# Reading a nanobody interface on a PIN domain, mutation by mutation

## Which surface does the binder cover?

The binder covers a patch of mixed character: mostly helical, with greasy side chains at its centre and polar or charged residues around them. The target is a PIN domain-containing protein from Halobacteriales, and the sequence shown may be one domain of it.

Target sequence: MNCLDSSFLIDYLNGRSAAQTFLDDHPTEAFYTPSLVLFELYDGLVEHTDRMLDEFDDSLDWVTPMPFTAASSREAIKIKQELKANGTPVNLKDVFIAGTVREVGGTIVTRDGHFEHIEGLPVENY

The binder is a nanobody, a single antibody domain that makes contact mainly through three loops, CDR1, CDR2 and CDR3.

Starting nanobody: QVQLVESGGGLVQAGGSLRLSCAASGSDFNIIIMGWYRQAPGKQRELVAAIVLSIGTEYADSVKGRFTLSRDNAKNTVYLQMNSLKPEDTAVYYCNVKSDGDYWGQGTQVTVSS

Here is the predicted structure of the unmutated complex.
């Protein structure tokens, strides 16, 4: 289950070739993104016109949003405890995203190092 | 963290041209918006132009047709070509990048003499 994070979606929407190459290498797969990733991107766009939000949504009509649920929340709190136990600084946004993905057994597709410290969460670079 | 390097400001006669540039650098940053704001003495900072992902470009009404914003994605650099400059374009121009936060350049003075 390929779960796209903010870095991937931004690279794709900026026309960067690494993101397109990844999609070309996976032509029959379904792609997902945590709803908190969408919130991050909407938060960056909200000060501009509604046309930009509509075009953003249209550009990602091939991506299925993943909800943040009670189960996601329980998984996120486990991740937070694991990071505290090993002394890793806690970023709540990353914890919520990782909780959403790890709870369903998904893989995060990213170029960022933010998820490397989270055990039991597969990370695919592109 | 994002670091911004601005260049290209200066003094120019009315009707002249200037080109501003702003290069963004940093590790693991994700640029959503790159653009320019300006602030004249005694006025509020106002949007001049912004590129939003590859979705579109916005311009202030006062600069449409005279200013062109472009981006070199490989260099994370945005350029503002300012043509047909007027004395009312005199301001400090600030590069703005929105990513994981909201980042501002140090500002570059543009002065248009009549």
């Amino acid at each position: 289950m390929n779960c796209l994070d903010s870095s991937f979606l931004i690279d794709y929407l900026n026309g960067r070739s690494a993101a397109q190459t990844f999609l070309d290498d996976h032509p029959t797969e379904a792609f997902y993104t945590p709803s908190l990733v969408l919130f991050e991107l909407y938060d960056g766009l909200v000060e501009h016109t509604d046309r930009m939000l509509d075009e953003f949504d249209d550009s990602l009509d091939w991506v299925t949003p993943m909800p943040f649920t009670a189960a996601s929340s329980r998984e996120a709190i486990k991740i937070k405890q694991e990071l505290k136990a090993n002394g890793t600084p806690v970023n709540l946004k990353d914890v919520f995203i990782a909780g959403t993905v790890r709870e369903v057994g998904g893989t995060i597709v990213t170029r960022d190092g933010h998820f490397e410290h989270i055990e039991g969460l597969p990370v695919e670079n592109y | 963290q994002v670091q911004l390097v601005e260049s290209g400001g200066g003094l120019v006669q009315a009707g002249g041209s200037l080109r501003l540039s702003c290069a963004a650098s940093g590790s693991d940053f994700n640029i959503i918006i790159m653009g320019w704001y300006r602030q004249a003495p005694g006025k509020q900072r106002e949007l001049v132009a912004a590129i939003v992902l590859s979705i579109g470009t916005e311009y202030a009404d006062s600069v449409k047709g005279r200013f062109t914003l472009s981006r070199d994605n490989a260099k994370n650099t945005v350029y503002l070509q300012m043509n047909s400059l007027k004395p009312e374009d005199t301001a400090v121009y600030y590069c703005n990048v929105k990513s994981d936060g909201d980042y501002w350049g140090q500002g570059t003075q543009v002065t248009v003499s009549s």

Binder numbering simply counts along the chain and is not an antibody scheme. In the starting model, CDR1 and CDR2 lie over the target's Ile10, Leu13, His48, Met52 and Phe56. Binder framework residues Arg71, Asn73 and Asn76 hydrogen-bond around the target's Asn14 and Arg16.

Structures and outcomes alike are computed: every shift in binding is a prediction, not a measurement. Each design is compared with the reference, the best design so far, which at first is the starting nanobody.

## 1. What happens when CDR1 and CDR2 change together?

The design combines Asn30→Gln and Ile32→Gly in CDR1 with Ala50→Leu and Val52→Ala in CDR2. Asn30 packs against the target's Ser7 and Ile10 and hydrogen-bonds to Arg111 and Asp112. Ile32 covers Ile10 and Gly44, Ala50 only grazes His48, and Val52 packs against His48 and Met52.

Result: The modelled interface deteriorates sharply, and the reference stays. The model gives no reliable placement for this design, so its contacts cannot be compared. One plausible factor is the loss of greasy surface at 32 and 52, though four mutations share the blame.

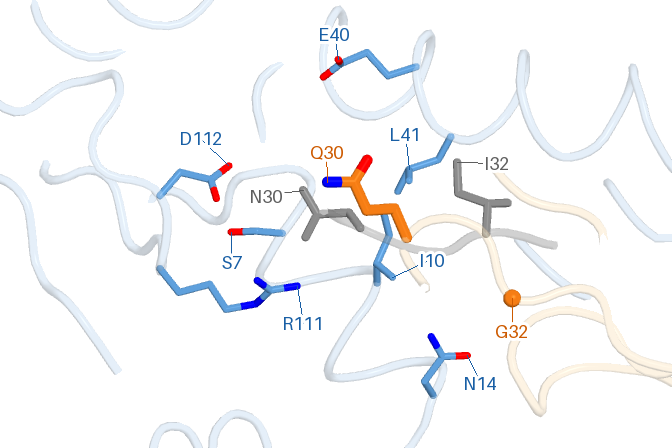
Asn30→Gln and Ile32→Gly near target residues Ser7, Ile10, Leu41 and Arg111, with the old side chains gray, the new ones orange and the target's residues blue. Only one of the repeated predictions is pictured each time, with dashes for its possible hydrogen bonds; only those that persist from model to model count as bonds in the text.

## 2. Does position 30 need a polar side chain?

Asn30→Val is tested alone. Asn30, in CDR1, combines packing on the target's Ser7 and Ile10 with hydrogen bonds to Arg111 and Asp112.

Result: Predicted affinity is essentially unchanged, so the reference stays. Val30 keeps the packing but loses the hydrogen bonds. Its greasier side chain probably makes up for them against Ile10.

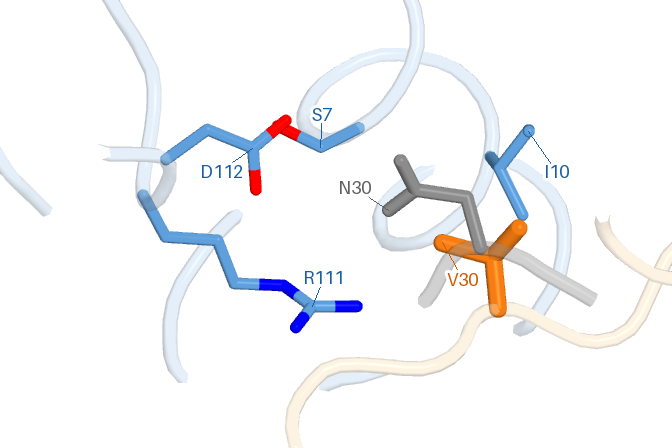
Asn30→Val beside target residues Ser7, Ile10, Arg111 and Asp112.

## 3. Can the loops carry more hydroxyl groups?

The mutations are Phe29→Tyr, Asn30→Tyr, Ile33→Thr and Ser54→Thr. Phe29 offers a backbone hydrogen bond to the target's Arg111, and Asn30 makes the contacts described above. Ile33 packs against His48. In CDR2, Ser54 bonds to Leu13 through both backbone and side chain, and its side chain also reaches Asn14.

Result: The modelled interface holds level, and the reference stays. Tyr29 keeps its backbone bond, Tyr30 packs on Ile10 and bonds to Glu40, and Thr33 bonds to the backbone of Gly44. Thr54 keeps its bonds to Leu13 and packs on Leu13 and Asn14. Gains and losses may cancel, but the grouping hides each contribution.

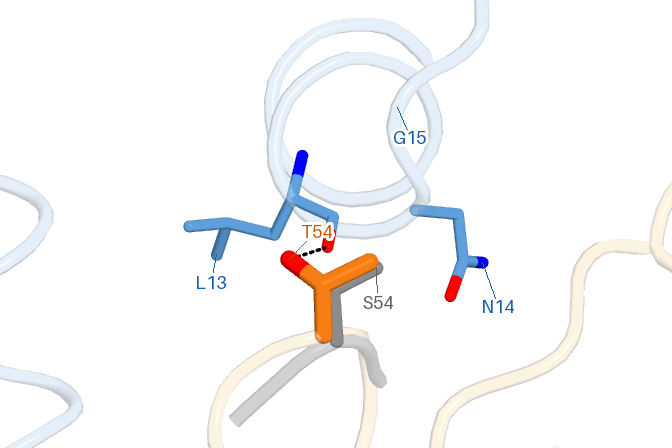
Ser54→Thr beside target residues Leu13, Asn14 and Gly15.

## 4. Does it matter that Asp28 faces another acid?

The design pairs Asp28→Asn with Asn30→Leu. Asp28, in CDR1, sits near the target's Asp112, a like charge. Asn30 again supplies packing and hydrogen bonds.

Result: No meaningful change in affinity is expected, and the reference stays. Asn28 merely skims Arg111, while Leu30 retains the packing on Ser7 and Ile10. Relief from the like charge may be offset by the lost hydrogen bonds, but the pair cannot separate the two effects.

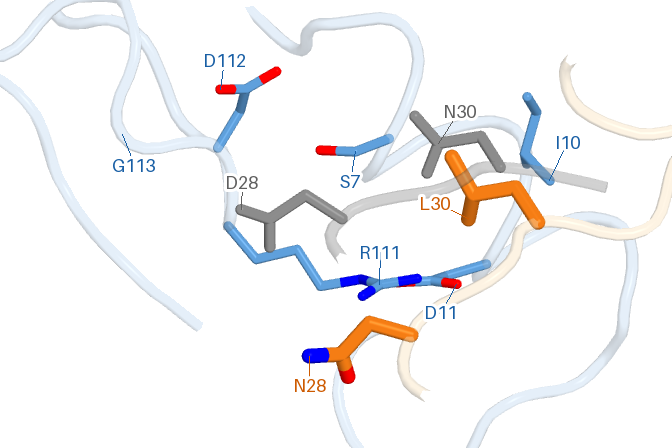
Asp28→Asn and Asn30→Leu near target residues Ser7, Ile10, Arg111 and Asp112.

## 5. Can polar and greasy side chains trade places?

Here Asp28→Ser and Ile33→Val in CDR1 join Leu53→Asn and Glu58→Leu in CDR2. Asp28 lies near Asp112 and Ile33 packs on His48. Leu53 covers the target's Ile10 and Leu13, while Glu58 hydrogen-bonds to His48 and packs on His48 and Met52.

Result: This combination is expected to reduce affinity severely, and the reference stays. Without a dependable modelled pose, no new contacts can be read. Polar Asn53 probably suits the greasy Ile10 and Leu13 poorly, but it is not isolated.

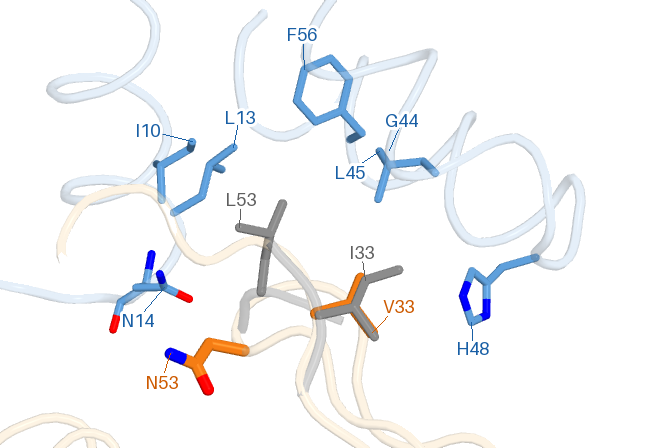
Leu53→Asn and Ile33→Val laid onto the earlier design's pose, near target residues Ile10, Leu13, His48 and Phe56.

## 6. What if the side chains facing His48 become more polar or lose charge?

The mutations are Phe29→Ile, Ile33→Gln, Val52→Thr and Glu58→Gln. Phe29 gives a backbone bond to Arg111. Ile33, Val52 and Glu58 all touch His48, and the last two also pack on Met52.

Result: The modelled interface worsens greatly, and the reference stays. Again the binder cannot be placed with confidence. Polar groups at 33 and 52 may weaken the greasy contact, yet the contacts cannot confirm it.

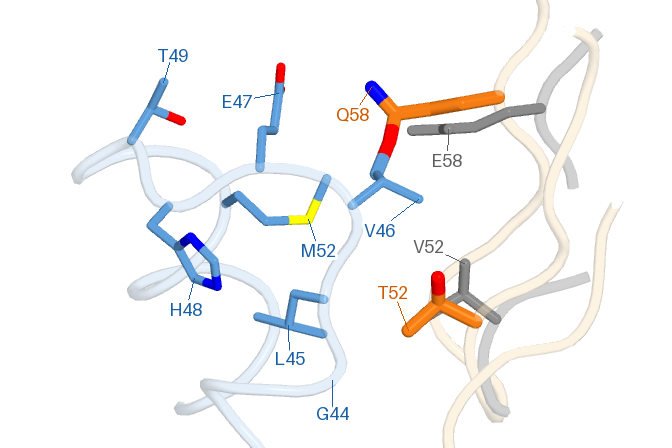
Glu58→Gln and Val52→Thr near target residues His48, Thr49 and Met52.

## 7. Can a longer greasy side chain serve at position 53?

Leu53→Met is a single mutation in the middle of CDR2. Leu53 packs on the target's Ile10 and Leu13.

Result: The modelled interface improves, and Met53 enters the reference. It keeps both contacts and adds Asn14 and Phe56, although Ser54 no longer packs on Asn14. Methionine's longer, flexible chain likely reaches more of this patch.

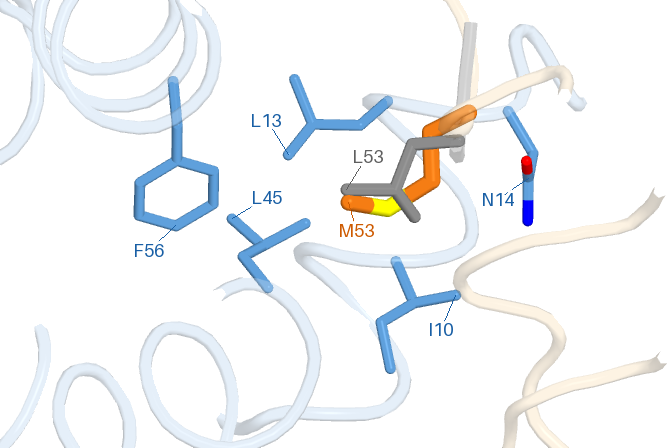
Leu53→Met beside target residues Ile10, Leu13, Asn14 and Phe56.

## 8. How do a smaller CDR1 residue and a larger CDR2 amide fare together?

Phe29→Leu is paired with Ser54→Asn. In the current reference, Phe29 scarcely meets Arg111, while Ser54 bonds to the target's Leu13 through backbone and side chain.

Result: The pair is expected to enhance affinity, and both mutations are carried forward. Leu29 makes a backbone hydrogen bond to Arg111. Asn54 keeps the Leu13 bonds and also packs on Leu13 and Asn14, probably because it is larger than serine. The credit remains shared.

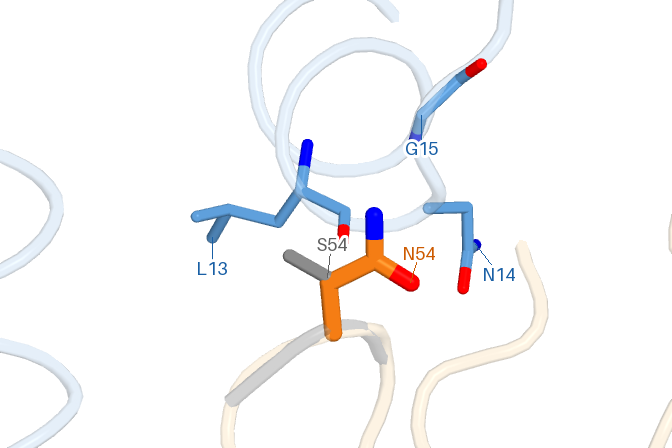
Ser54→Asn beside target residues Leu13, Asn14 and Gly15.

## 9. Can greasy contact replace a salt bridge?

The design joins Ile32→Met, Ile55→Leu, Thr57→Leu and Lys98→Leu. Ile32 packs on the target's Ile10, Leu41 and Gly44, and Ile55 on Met52, Glu55 and Phe56. Thr57 just brushes Met52. Lys98, in CDR3, forms a salt bridge with Glu47.

Result: The modelled interface improves, and all four mutations join the reference. Met32 adds Leu45, and Leu98 packs on Gly44 and His48 in place of the salt bridge. Leu55 keeps Glu55 and Phe56 but not Met52, and Leu57 still only brushes Met52. Extra greasy contact may outweigh the lost charge pair, though no single mutation can claim the gain.

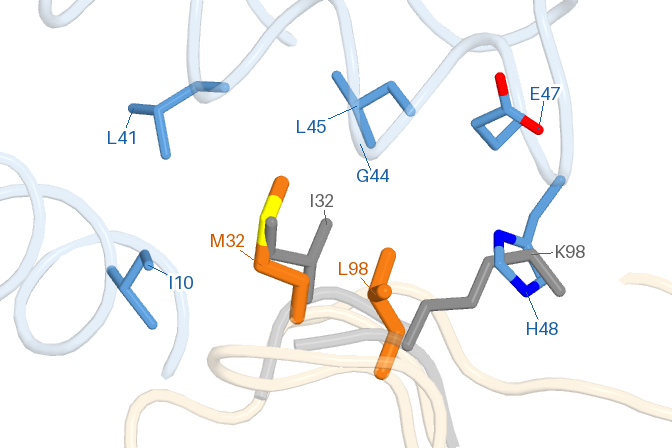
Ile32→Met and Lys98→Leu near target residues Leu41, Leu45, Glu47 and His48.

## 10. Is methionine still preferred at 53 in the new setting?

Met53→Leu tests the position alone. Met53 now packs on the target's Ile10, Leu13 and Asn14.

Result: The modelled interface deteriorates, so Met53 stays in the reference. Leu53 packs on Leu13 only, and nearby Glu58 loses its salt bridge with Arg51. The shorter side chain probably covers less of the patch.

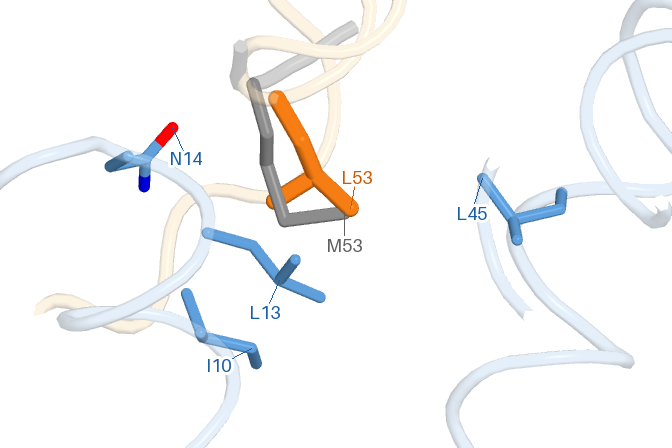
Met53→Leu beside target residues Ile10, Leu13, Asn14 and Leu45.

## 11. Can the loops accept changes in both shape and bulk?

The mutations are Asn30→Gly, Leu55→Pro, Gly56→Ile and Leu98→Phe. Asn30 packs on Ser7 and Ile10 and bonds to Arg111. Leu55 packs on the target's Glu55 and Phe56, Gly56 lightly touches Met52, and Leu98 packs on Gly44 and His48.

Result: A steep loss of affinity is predicted, and the reference stays. No trustworthy pose emerges to explain it. Proline and glycine alter backbone freedom, which may disturb the loops, but the cause is unresolved.

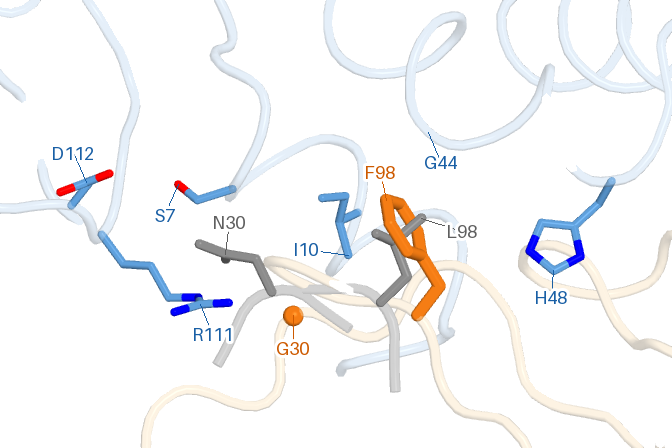
Asn30→Gly and Leu98→Phe near target residues Ser7, Ile10, Gly44 and His48.

## 12. Can smaller polar residues keep the same contacts?

This design carries Leu29→Gln, Ile33→Ser, Met53→Thr and Asp102→Asn. Leu29 makes a backbone bond to Arg111, Ile33 packs on His48, and Met53 covers the target's Ile10, Leu13 and Asn14. Asp102, in CDR3, barely reaches His48.

Result: The modelled interface deteriorates markedly, and the reference stays. Gln29 keeps its backbone bond, and Ser33 hydrogen-bonds to His48. Thr53 loses Ile10, Asn102 only skims Glu47, and Glu58 loses a bond to Thr49. Shorter, more polar side chains probably fill the greasy centre less well.

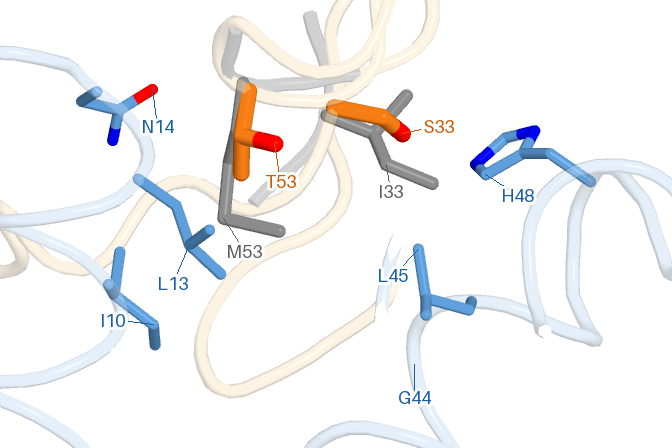
Met53→Thr and Ile33→Ser near target residues Ile10, Leu13, Asn14 and His48.

## 13. What do Asn54 and Glu58 contribute alongside CDR1?

The design combines Asp28→Tyr, Ile31→Val, Asn54→Ser and Glu58→His. Asp28 lies near Asp112, and Ile31 gives a backbone bond to Asn14. Asn54 bonds to Leu13 and packs on Leu13 and Asn14. Glu58 bonds to the target's Thr49, forms a salt bridge with Arg51 and packs on Met52.

Result: Affinity is expected to fall heavily, and the reference stays. Tyr28 scarcely meets Arg111, while Val31 keeps its backbone bond. Ser54 keeps its bonds but not its packing, and His58 just brushes Arg51 and Met52. Losing the acid opposite Arg51 is a likely contributor, not a proven one.

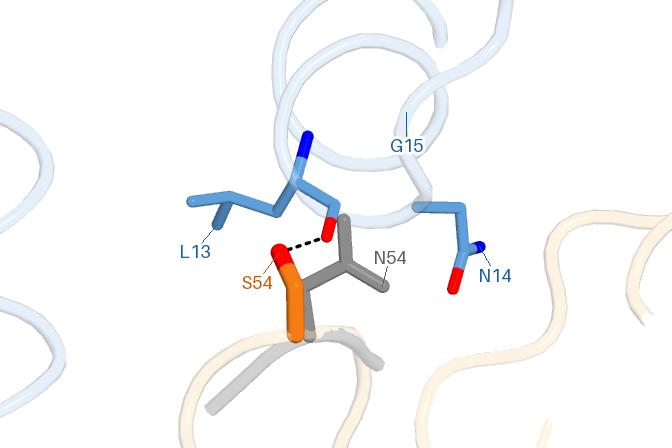
Asn54→Ser beside target residues Leu13, Asn14 and Gly15.

## 14. Can CDR1 use an acid near Arg111 and an aromatic ring near Ile10?

Leu29→Glu is joined by Met32→Tyr. Leu29 contacts Arg111 through its backbone, while Met32 packs on the target's Ile10, Leu41, Gly44 and Leu45.

Result: The modelled interface suffers a large setback, and the reference stays. Glu29 gains a salt bridge with Arg111 but also comes near Asp11, a like charge. Tyr32 loses Leu45, and Met53 loses Ile10. The new repulsion may offset the salt bridge, though the two mutations cannot be separated.

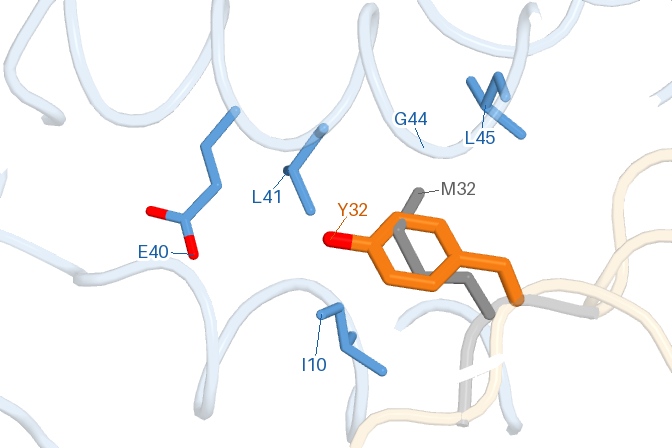
Met32→Tyr near target residues Ile10, Leu41, Gly44 and Leu45.

## 15. Can two tyrosines cover the greasy centre?

Asn30→Tyr and Met53→Tyr are combined. Asn30 packs on Ser7 and Ile10 and bonds to Arg111; Met53 packs on the target's Ile10, Leu13 and Asn14.

Result: The pair is expected to reduce affinity substantially, and the reference stays. Tyr30 keeps only Ile10. Tyr53 trades Asn14 for Phe56, while Met32 loses Leu45 and Asn54 loses its side-chain contacts with Leu13. The bulky rings may crowd their neighbours.

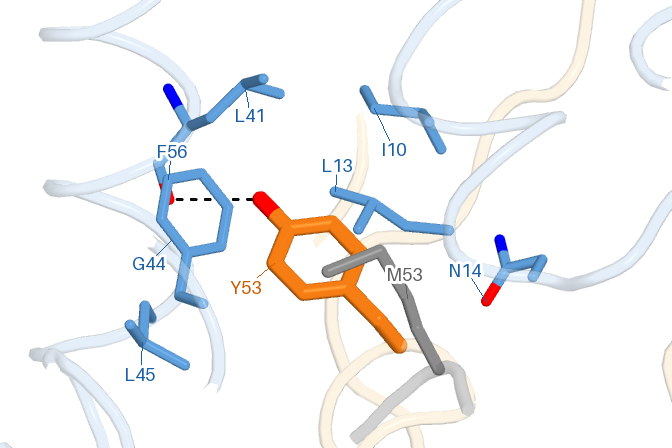
Met53→Tyr near target residues Ile10, Leu13, Asn14 and Phe56.

## 16. How much side chain is needed at 29, and can 57 be aromatic?

The mutations are Leu29→Ala and Leu57→Tyr. Leu29 makes a backbone bond to the target's Arg111, and Leu57 lightly touches Met52 from CDR2.

Result: The modelled interface drops far below the reference, which stays. Ala29 hardly meets Arg111, and Tyr57 still only grazes Met52. Asn54's side-chain bond to Leu13 and Arg71's bond to Asn14 also disappear. Alanine's small size may loosen this edge, but the contacts leave the size of the drop largely unexplained.

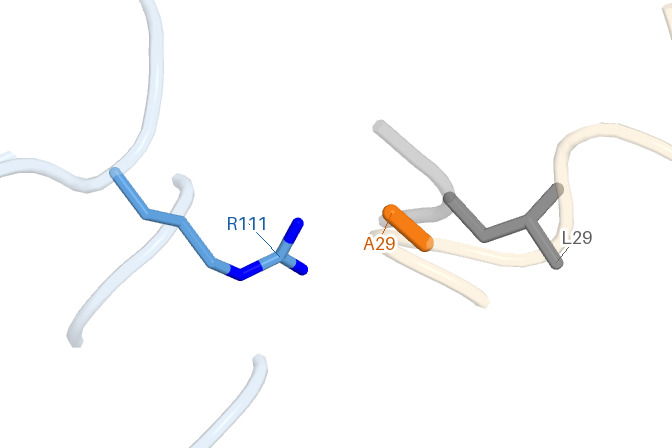
Leu29→Ala beside target residue Arg111.

## 17. What if the charge at 58 is reversed?

Glu58→Lys appears with Asp28→Ile, Leu57→Gly and Leu98→Phe. Glu58 bonds to the target's Thr49, pairs with Arg51 and packs on Met52. Asp28 sits near Asp112, Leu57 touches Met52 lightly, and Leu98 packs on Gly44 and His48.

Result: The modelled interface deteriorates, and the reference stays. Lys58 only skims His48, Thr49 and Asp50, and Ile28 has no steady contact. Gly57 still brushes Met52, Phe98 keeps Leu98's contacts, and Leu29 loses its backbone bond. Placing a positive charge near Arg51 is a plausible part of the problem.

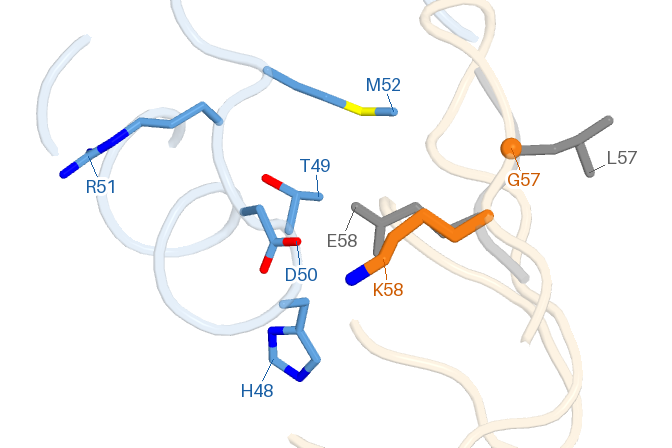
Glu58→Lys and Leu57→Gly near target residues Thr49, Asp50, Arg51 and Met52.

## 18. Can an aromatic ring replace the acid at 58?

Glu58→Phe is paired with Leu55→Asn. Glu58 makes the polar and packing contacts just described, while Leu55 packs on the target's Glu55 and Phe56.

Result: A large loss of affinity is predicted, and the reference stays. Phe58 packs on Thr49 and Met52 but cannot pair with Arg51, and Asn55 has no lasting contact. Losing both the charge and the greasy contact with Phe56 probably hurts, in unknown proportions.

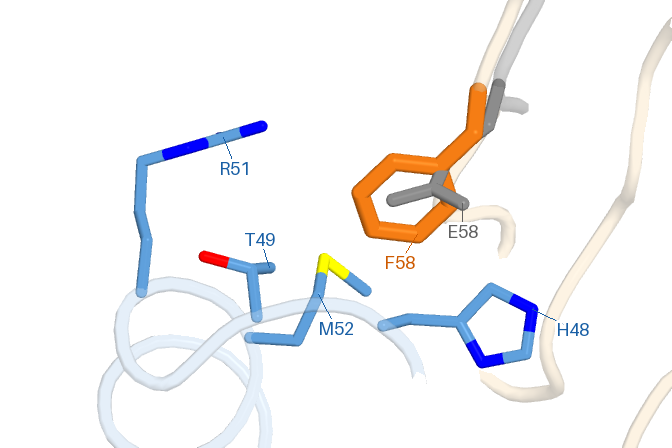
Glu58→Phe near target residues His48, Thr49, Arg51 and Met52.

## Which design comes out ahead?

The best design is the reference reached with Ile32→Met, Ile55→Leu, Thr57→Leu and Lys98→Leu, which also carries Phe29→Leu, Leu53→Met and Ser54→Asn. Its modelled interface is far better than the starting one.

Final nanobody: QVQLVESGGGLVQAGGSLRLSCAASGSDLNIMIMGWYRQAPGKQRELVAAIVMNLGLEYADSVKGRFTLSRDNAKNTVYLQMNSLKPEDTAVYYCNVLSDGDYWGQGTQVTVSS

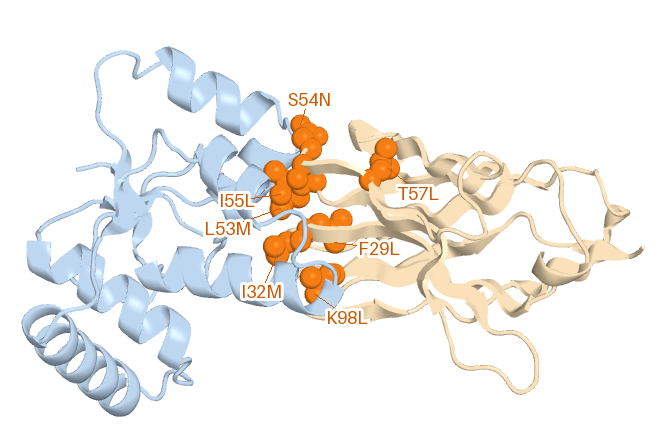
The whole final complex, with the target pale blue, the binder pale orange and the side chains that differ from the start as orange spheres.

## What does this target want from a binder?

The predictions favor a long, flexible, greasy side chain at position 53, over the target's Ile10 and Leu13. This is the firmest lesson: methionine beats leucine when each is tested alone, in two settings. Asparagine, threonine and tyrosine appear there only in losing combinations.

Around it, Met32, Leu55 and Leu98 supply greasy contact, and Asn54 adds hydrogen bonds and packing at Leu13 and Asn14. These arrive in successful groups, so their separate worth is unknown. At 58 the predictions favor keeping glutamate, which can pair with Arg51; leucine, glutamine, histidine, lysine and phenylalanine all occur in losing designs, though never alone.

Position 30 is more forgiving: valine alone matches asparagine. Removing the like charge at 28 brings no demonstrated benefit. At 29, leucine belongs to a winning pair, while alanine, glutamine and glutamate accompany losses. Framework residues Arg71, Asn73 and Asn76 are never mutated, so their contacts are worth keeping but remain untested.

The predictions advise against polar or bulky aromatic replacements at 53, loss of the acid at 58, and several simultaneous changes across CDR1 and CDR2, which often leave no reliable pose and hide the cause.